Editing an antibody Fv against TFB5

The methionine at the very start of the target chain was the site's most distinctive residue, touched by both chains of the starting antibody Fv. The target was general transcription and DNA repair factor IIH subunit TFB5, from Didymosphaeriaceae. All structures here were predicted, and the verdicts on binding were computed from them rather than measured.

Target sequence: MVKAVPGVLVKCDPSIKALILNLDKEFGNQYVIEDLGDEEHLLVKNDRIQELKRRVQEEISKRIETKLDEDE

Starting design: VH: QVQLVQSGAEVKKPGSSVKVSCKASGGSSSKLLISWVRQAPGQGLEWMGGILLYSGRTNYAQKFQGRVTITADESSAYMELSSLRSEDTAVYYCATYVESFFGDPEEYWGQGTLVTVSS VL: DIQMTQSPSTLSASVGDRVTITCRASQNIDDNLAWYQQKPGKAPNLLIYKASTLFTGVPSRFSGSGSGTEFTLTISSLQPDDLATYYCQQYYDDLTFGQGTKVEVK

Predicted structure:
């Protein structure tokens, strides 16, 4: 894996990007180095990307569970 | 899909400079992180530095600090190596890597540019 | 900074043999290691990243293992198409490559 600068370029769906930016704010900006100003890319700290993936997965799961409870 | 196309081979004299280009096309080509890697004949791979095309932010390998300058425009990266010596004879590659949050990562390499430094 | 040392430098094996290449880092790099295959006249191809994760489209006979300072690339059954030079590369701090391992078929 070849990196050009501190961090890794991440491509993700716009809804996932929005979620990441919200989580980053919530956790003291410890994940995102730079928002590239588009809908699909972020520069993320290399040593934080696996933790970020985990938190995003957890947040998606919570939102799915909450939606199911409301529909019942 | 991203494609990286590099400029053609160069023959240079010692003491001069060379500038190699790498044009990115397809996909989100203006957002790429472009790395430069070289390989002297019969030798291994050496990372020289890289640039984020969007912002122009750079990082240089310590070995090349002071001799290499990497620049960019919207879709191309440029690597300039100054004060050329015969040991700078190598194939110079540009490459990029893109992480995907829930999909597979992608990696692309240019075709390589031979730079020959001789009298 | 971080030196990557591969062994062996050259390896001869027969088709069907299990081939093992090792890579040592001069300091802990966790799992921030990639393996590349390069054939003459071609750019390198990514095989493995995060020490053990197979890159898309890479045949399953390739596998990687290790963490910290010692890493191994294994080809379970060598094929003629696997004649190449193999490089490890750390991406923990900047980027450095090992010196390469040339694999030849007897």
């Amino acid at each position: 894996m070849v990196k050009a600068v501190p961090g890794v370029l991440v491509k993700c769906d716009p809804s996932i990007k929005a979620l990441i930016l919200n989580l980053d704010k919530e956790f003291g900006n410890q994940y995102v180095i730079e928002d590239l100003g588009d809908e699909e890319h972020l520069l993320v700290k290399n040593d934080r990307i696996q933790e970020l993936k985990r938190r995003v997965q957890e947040e998606i799961s919570k939102r799915i569970e909450t939606k199911l409870d409301e529909d019942e | 899909q991203v494609q990286l196309v590099q400029s053609g081979a160069e023959v240079k004299k010692p003491g001069s400079s060379v500038k190699v280009s790498c044009k990115a096309s397809g996909g989100s080509s203006s957002k790429l992180l472009i790395s430069w890697v070289r390989q002297a004949p019969g030798q291994g791979l050496e990372w020289m530095g890289g640039i984020l095309l969007y912002s122009g932010r750079t990082n240089y390998a310590q070995k090349f600090q002071g001799r290499v300058t990497i620049t960019a425009d919207e879709s191309s990266a440029y690597m300039e190596l100054s004060s050329l010596r015969s040991e700078d004879t190598a194939v110079y590659y540009c490459a990029t890597y893109v992480e995907s949050f829930f999909g597979d990562p992608e990696e692309y390499w240019g075709q390589g540019t031979l730079v020959t430094v001789s009298s | 900074d971080i030196q990557m040392t591969q062994s062996p430098s050259t390896l001869s094996a027969s088709v069907g043999d299990r081939v093992t290449i090792t890579c040592r880092a001069s300091q802990n790099i966790d799992d921030n290691l990639a393996w590349y295959q390069q054939k003459p006249g071609k750019a390198p191809n990514l095989l493995i990243y995060k020490a053990s994760t197979l890159f898309t489209g890479v045949p399953s006979r390739f596998s990687g293992s290790g963490s910290g300072t010692e890493f191994t690339l294994t080809i379970s059954s060598l094929q003629p198409d696997d004649l190449a030079t193999y490089y490890c590369q750390q991406y923990y701090d900047d980027l450095t490559f090992g010196q390469g391992t040339k694999v030849e078929v007897k």

Numbering runs sequentially along each chain, without an antibody scheme. In the starting model, the light chain and heavy-chain Tyr97 met the target's N-terminal tail. CDR-H3 paired with the target strand at Leu9 and Lys11 and reached a hydrophobic patch around target Ile16, Ile20 and Val56. CDR-H1 and CDR-H2 covered target Leu36 and its acidic neighbours, Glu34 and Asp38. This design served as the first lead.

Predicted binding after heavy-chain Asn59→Val remained comparable. The CDR-H2 asparagine had rested on target Val5, and valine touched Ala4 as well. The extra nonpolar contact brought no clear return, so the edit was not kept.

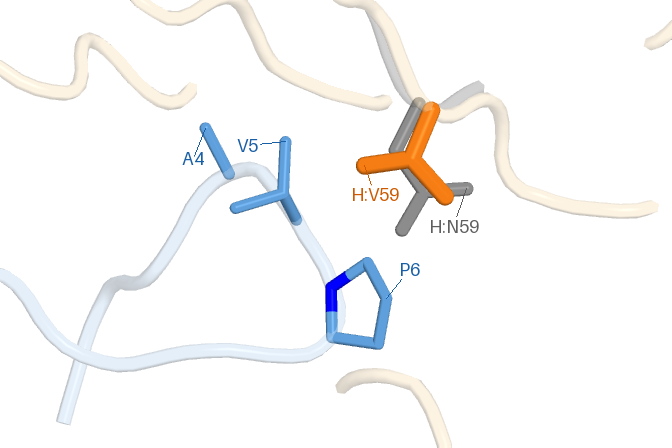
Heavy-chain Asn59→Val beside target Ala4, Val5 and Pro6, with the old side chain gray, the new one orange and target residues blue. The close-ups each come from a single predicted structure, whose polar contacts are dashed; the text follows the consensus of the predictions, so the two can differ.

The binder bearing heavy-chain Tyr97→Arg/light-chain Asn32→Asp was predicted to bind worse than the current lead. The tyrosine had packed against target Met1 and Val8, while the asparagine only grazed target Asn46. The variant could not be placed reliably on the target. A charge may have suited the tyrosine's nonpolar surroundings poorly, but the two edits could not be separated.

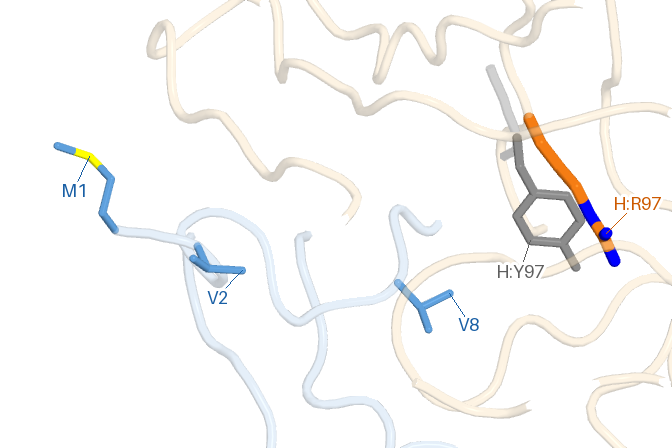
Heavy-chain Tyr97→Arg with target Met1, Val2 and Val8.

Heavy-chain Asn59→Tyr/light-chain Ala34→Pro left the modelled binder holding the target about as tightly. Tyrosine spread beyond target Val5 to Ala4 and Pro6, while proline lost alanine's faint touch on target Met1. Heavy-chain Val98 picked up target Lys11, and heavy-chain Leu33 let go of target Ala4. Position 59 appeared permissive, and the lead stood.

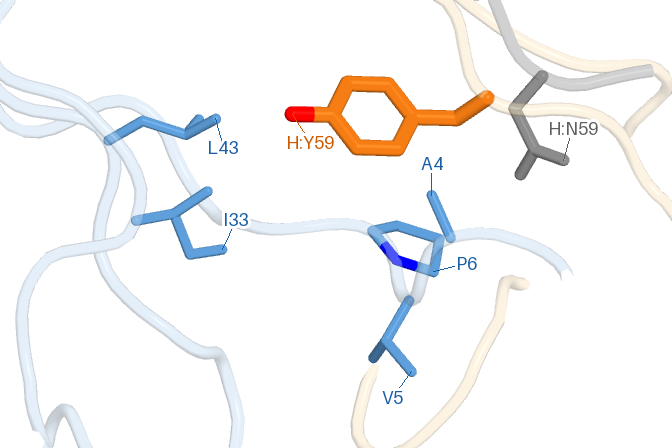
Heavy-chain Asn59→Tyr with target Ala4, Val5, Pro6, Ile33 and Leu43.

Variant light-chain Lys50→His came out as affinity-preserving in the prediction. The CDR-L2 lysine had brushed target Gln50, and histidine brushed both Gln50 and Met1. Such marginal contacts presumably contributed little either way, and lysine stayed.

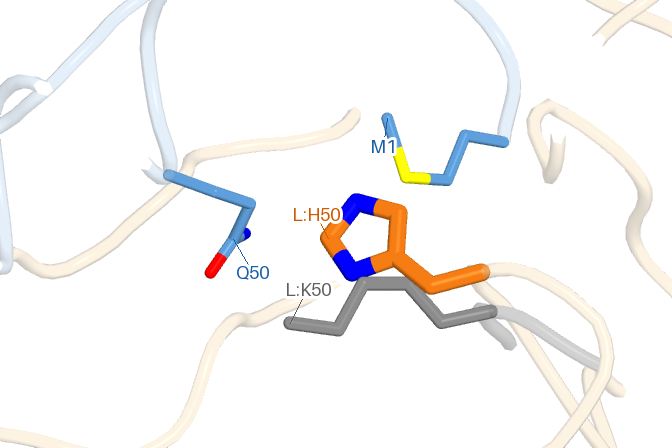
Light-chain Lys50→His with target Met1 and Gln50.

With heavy-chain Lys31→Arg/Phe101→Ile, predicted binding got far better, and this became the current lead. Arg31 kept lysine's packing on target Leu36, Asp38 and His41, adding a hydrogen bond to the Leu36 backbone and a salt bridge to Asp38. Ile101 retained target Val10, Ile16, Ile20 and Val56, but gave up phenylalanine's contacts with target Leu52 and Lys53 and its backbone bond to Lys11.

Nearby, heavy-chain Ser100 gained a backbone hydrogen bond to target Lys53, while heavy-chain Leu33 and Phe102 lost target Ala4 and Ile60, respectively. Arginine offers more hydrogen-bond donors, and isoleucine may have fitted the aliphatic patch more comfortably, but neither edit could be credited alone.

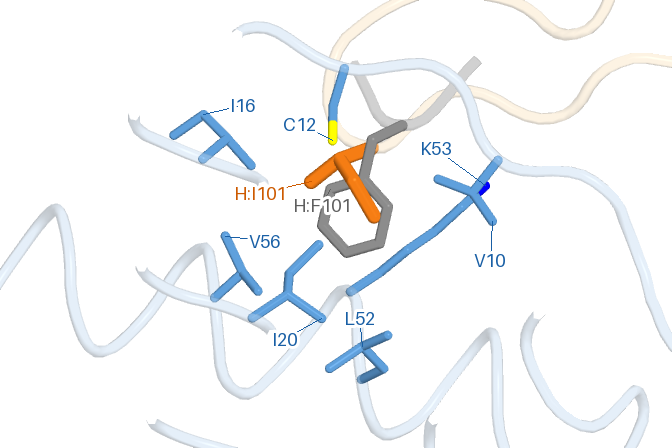
Heavy-chain Phe101→Ile among target Val10, Ile16, Ile20, Leu52, Lys53 and Val56.

Computed binding after heavy-chain Arg31→Thr deteriorated. Threonine made no lasting contact, forfeiting everything arginine had done at target Leu36, Asp38 and His41. The position seemed to need a long side chain to reach that loop, although this did not show whether arginine beat the original lysine.

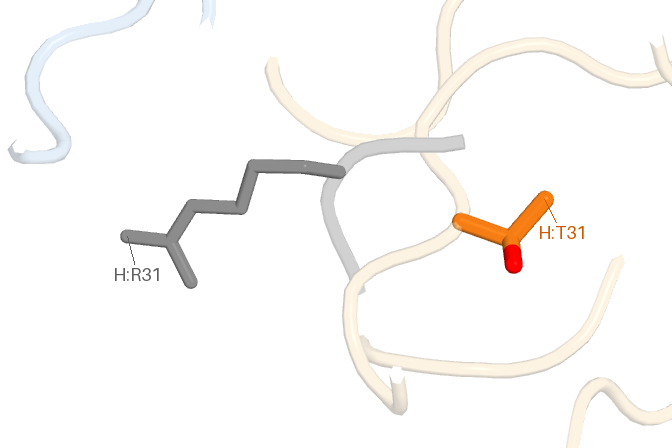
Heavy-chain Arg31→Thr, with the old binder laid onto the new pose and no target residue close enough to be drawn.

The binder bearing heavy-chain Ala95→Leu was expected to bind about as well as the current lead. Alanine, at the base of CDR-H3, had made no consistent contact, whereas leucine reached target Val2. The salt bridge from heavy-chain Arg31 to target Asp38 disappeared. With no net benefit, the edit was set aside.

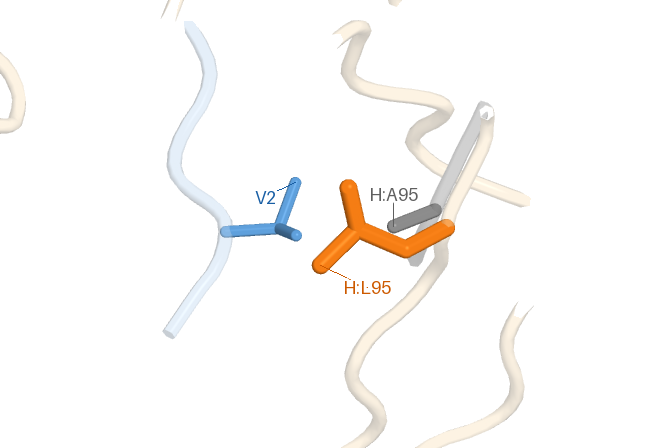
Heavy-chain Ala95→Leu beside target Val2.

Heavy-chain Tyr54→Asp/Glu107→Gln left the binder with a far weaker predicted hold. Aspartate still touched target Leu36, as tyrosine had, but brought a negative charge close to target Glu34. Gln107 lost glutamate's light contact with target Met1 and Val2. The pose shifted, and heavy-chain Arg31 lost its hydrogen bond to target Leu36, as heavy-chain Leu52 lost its packing there. Charge repulsion was a plausible cause, though not an isolated one.

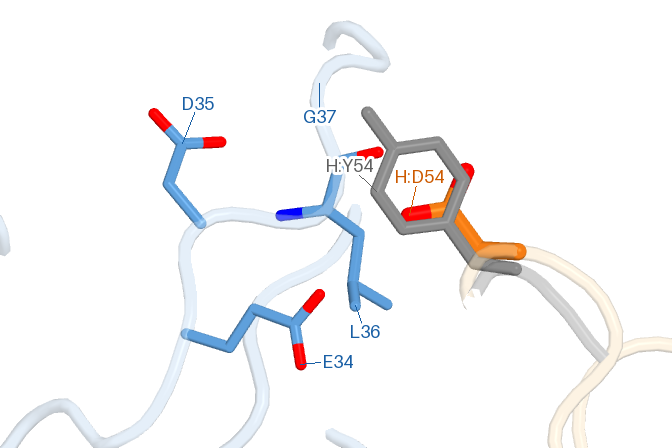
Heavy-chain Tyr54→Asp with target Glu34, Asp35, Leu36 and Gly37.

Variant heavy-chain Ala95→Val/Glu107→Val was computed to be affinity-preserving and was not kept. Neither valine engaged the target steadily, so glutamate's slight touch on target Met1 and Val2 was gone, as was the bridge from heavy-chain Arg31 to target Asp38. Glu107 thus looked dispensable in this lead, casting more suspicion on Asp54 in the previous variant.

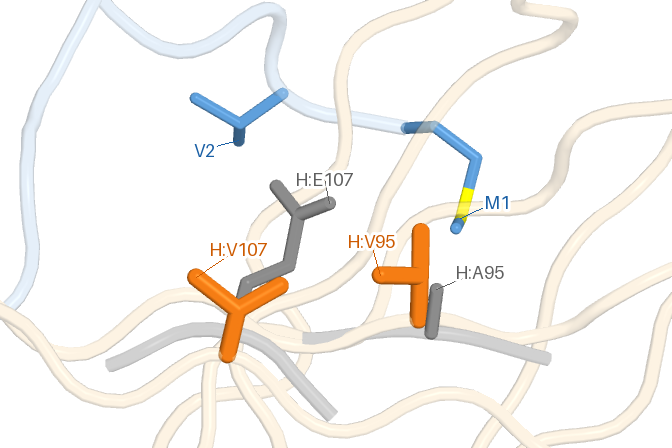
Heavy-chain Ala95→Val/Glu107→Val with target Met1 and Val2.

When it came to heavy-chain Glu99→Val, modelled binding got far worse. Valine preserved the backbone pairing with target Leu9 and Lys11 and packed on Val8 and Val10. It could not replace glutamate's packing on target Ile49 and Lys53 or its salt bridge to Lys53, and heavy-chain Ser100 lost its bond to that lysine too. Strand pairing alone seemed insufficient without a long, acidic side chain reaching the helix.

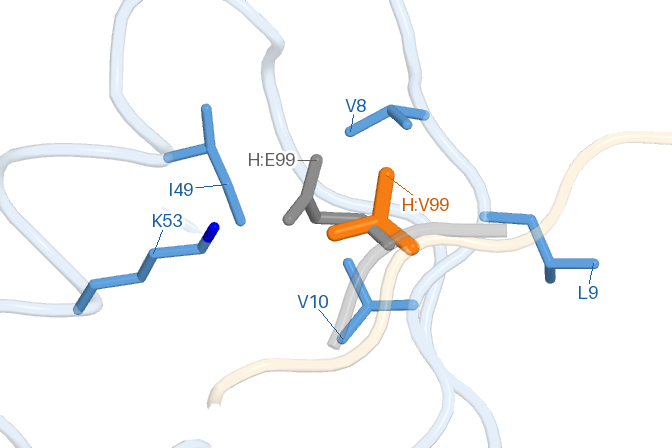
Heavy-chain Glu99→Val with target Val8, Leu9, Val10, Ile49 and Lys53.

Predicted binding after heavy-chain Gly50→Phe deteriorated sharply. Both residues only skimmed target Ala4 and Val5, and heavy-chain Arg31 lost its hydrogen bond to the target Leu36 backbone. The contacts explained little of so large a drop. A bulky ring at the base of CDR-H2 may have crowded the antibody's own loops.

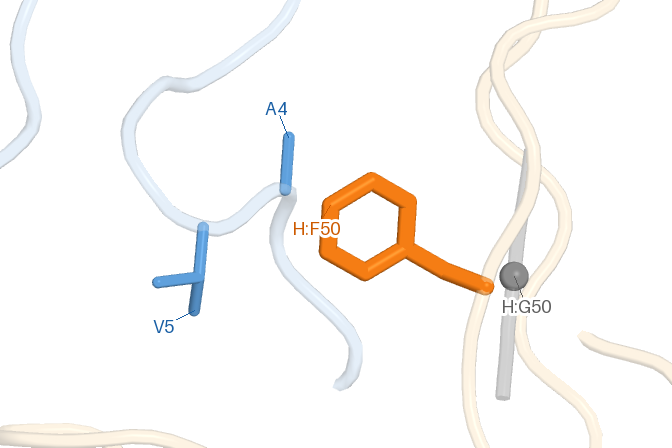
Heavy-chain Gly50→Phe beside target Ala4 and Val5.

The binder bearing heavy-chain Thr96→Pro was predicted to bind far worse than the current lead. Threonine had no stable contact with the target, yet the proline variant yielded no trustworthy pose. Proline restricts the backbone and removes an amide hydrogen, so it may have distorted the stem supporting CDR-H3.

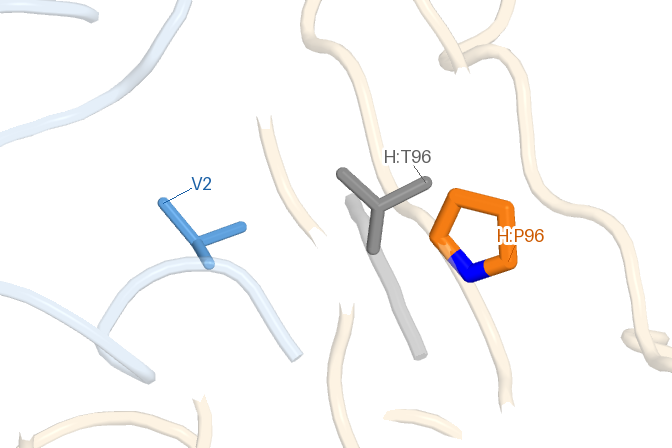
Heavy-chain Thr96→Pro with target Val2.

Heavy-chain Tyr97→Asn probably left the binder holding the target less tightly, though this prediction was uncertain. Tyrosine had spanned target Met1, Val2 and Val8, and asparagine kept only Met1. Heavy-chain Glu99 also lost its packing on target Ile49 and Lys53. The small amide appeared unable to cover the same nonpolar surface.

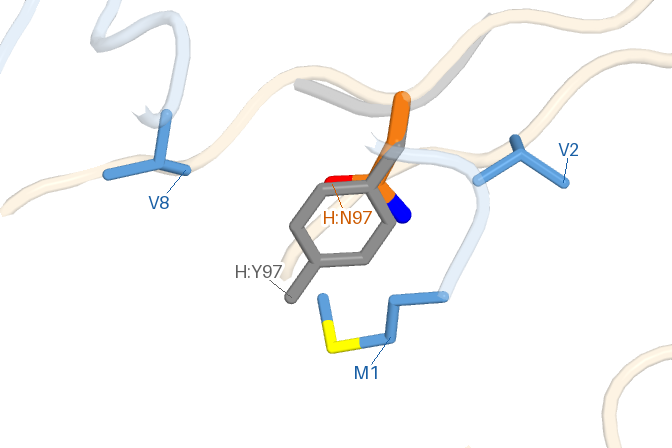
Heavy-chain Tyr97→Asn with target Met1, Val2 and Val8.

Variant heavy-chain Val98→Ile was computed to be affinity-enhancing and became the current lead. Both side chains packed on target Leu9, so no new partner accounted for the gain. Isoleucine keeps the beta branching that suits an extended backbone, and its extra carbon may have filled the space against the leucine more snugly.

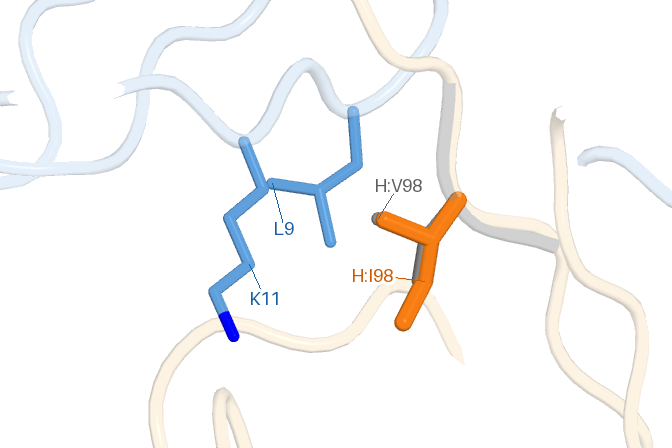
Heavy-chain Val98→Ile with target Leu9 and Lys11.

With heavy-chain Tyr97→Asp, predicted binding got worse. In this lead, tyrosine had packed on target Met1 and Val8. Aspartate kept Met1, lost Val8, and both touched Val2 and hydrogen-bonded to its backbone. Heavy-chain Ser35 gained a bond to that backbone while heavy-chain Glu107 lost one, and heavy-chain Phe102 slipped off target Val56. The new polar contacts apparently did not compensate for the missing ring.

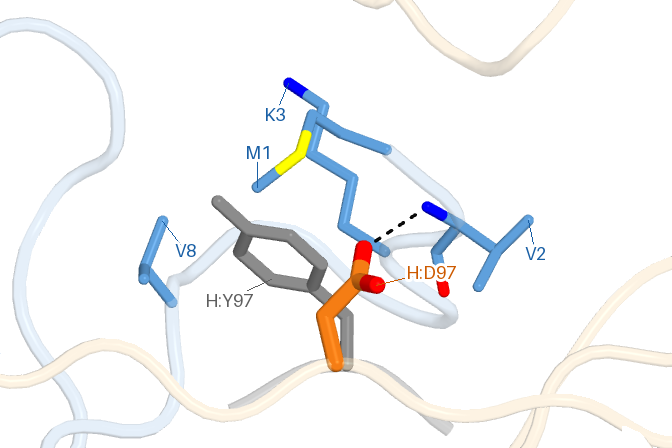
Heavy-chain Tyr97→Asp with target Met1, Val2, Lys3 and Val8.

Modelled binding after heavy-chain Ser35→Lys deteriorated. Serine had sat against target Val2 and Ala4, whereas lysine found no lasting partner. Heavy-chain Ser28 lost its contacts with target His41, and heavy-chain Arg31 its salt bridge to target Asp38. There was probably too little room beside the tail for a long, charged side chain.

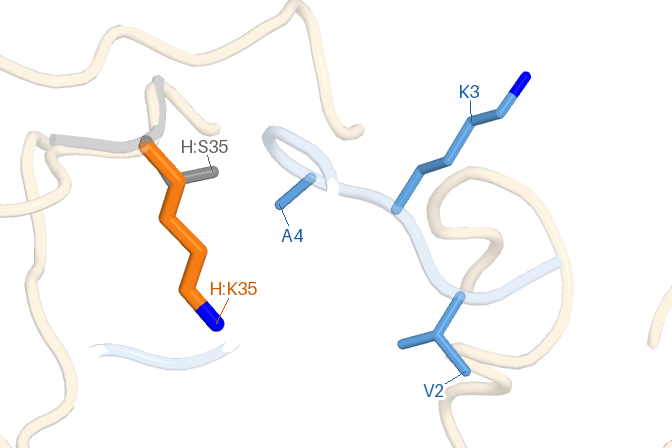
Heavy-chain Ser35→Lys with target Val2, Lys3 and Ala4.

The binder bearing heavy-chain Leu52→Met was predicted to bind better and took over as the current lead. Methionine packed on target Leu36 just as leucine had, so the contacts did not explain the gain, though a flexible, unbranched chain may have settled more closely. The links from heavy-chain Ser28 and Arg31 that vanished in the previous variant, to target His41 and Asp38, vanished here too, suggesting that neither was essential.

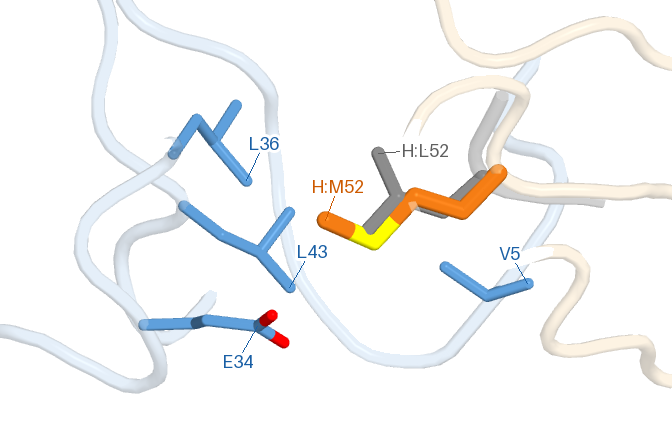
Heavy-chain Leu52→Met with target Val5, Glu34, Leu36 and Leu43.

Heavy-chain Tyr97→Ser/Ser100→Ile left the binder with a far weaker computed grip. Ser97 traded packing on target Met1, Val2 and Val8 for a hydrogen bond to the Val2 backbone. Ile100 touched target Lys11 but lacked serine's backbone bond to Lys53. Heavy-chain Glu99 stopped packing on target Lys53, and light-chain Tyr36 lost its bond to target Val2. Gains elsewhere, including the restored bridge to target Asp38, did not rescue it. The result fitted the other Tyr97 variants, but either edit could have contributed.

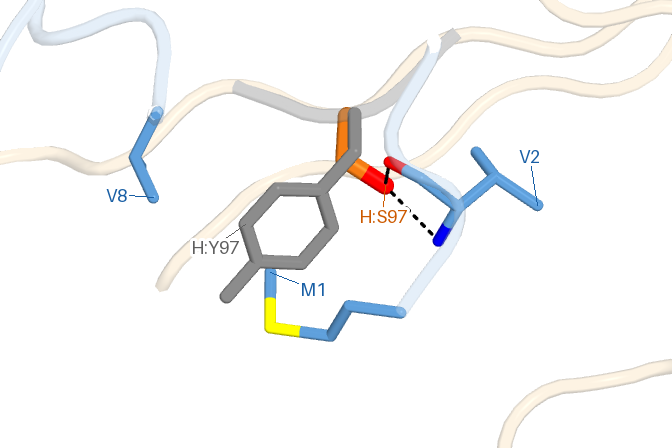
Heavy-chain Tyr97→Ser with target Met1, Val2 and Val8.

The best design overall carried heavy-chain Lys31→Arg/Leu52→Met/Val98→Ile/Phe101→Ile and an unchanged light chain. It was predicted to bind far better than the start, with a confidently modelled interface.

Final design: VH: QVQLVQSGAEVKKPGSSVKVSCKASGGSSSRLLISWVRQAPGQGLEWMGGIMLYSGRTNYAQKFQGRVTITADESSAYMELSSLRSEDTAVYYCATYIESIFGDPEEYWGQGTLVTVSS VL: DIQMTQSPSTLSASVGDRVTITCRASQNIDDNLAWYQQKPGKAPNLLIYKASTLFTGVPSRFSGSGSGTEFTLTISSLQPDDLATYYCQQYYDDLTFGQGTKVEVK

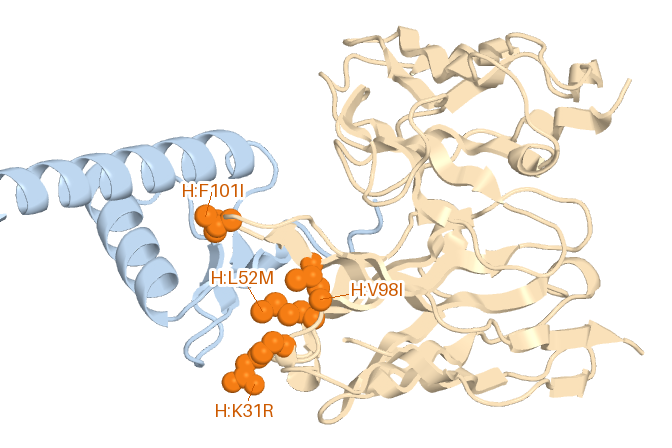
The whole final complex, with the target pale blue, the binder pale orange and side chains that differ from the start as orange spheres.

The predictions favored an interface centred on CDR-H3. Heavy-chain position 99 called for glutamate, pairing with the target strand while reaching target Lys53. Around it, they favored tyrosine at 97 over target Met1, Val2 and Val8, and isoleucine at 98 against target Leu9. The best model also placed heavy-chain Ile101 and Phe102 on the hydrophobic patch at target Ile16 and Val56, and held the tail's backbone through light-chain Tyr36, Gln89 and Tyr91, four of these five residues never having been varied.

Around target Leu36, the predictions favored a long, basic side chain at heavy-chain 31, methionine at 52 and the original tyrosine at 54, with heavy-chain Arg57 pairing with target Glu34. They argued against small polar residues at heavy-chain 97, bulk at 35 or 50, proline at 96 and, less directly, an acid near target Glu34. Added contacts at heavy-chain 59 and 95 earned nothing clear, while modest changes to hydrophobic side chains already touching the target improved predicted binding.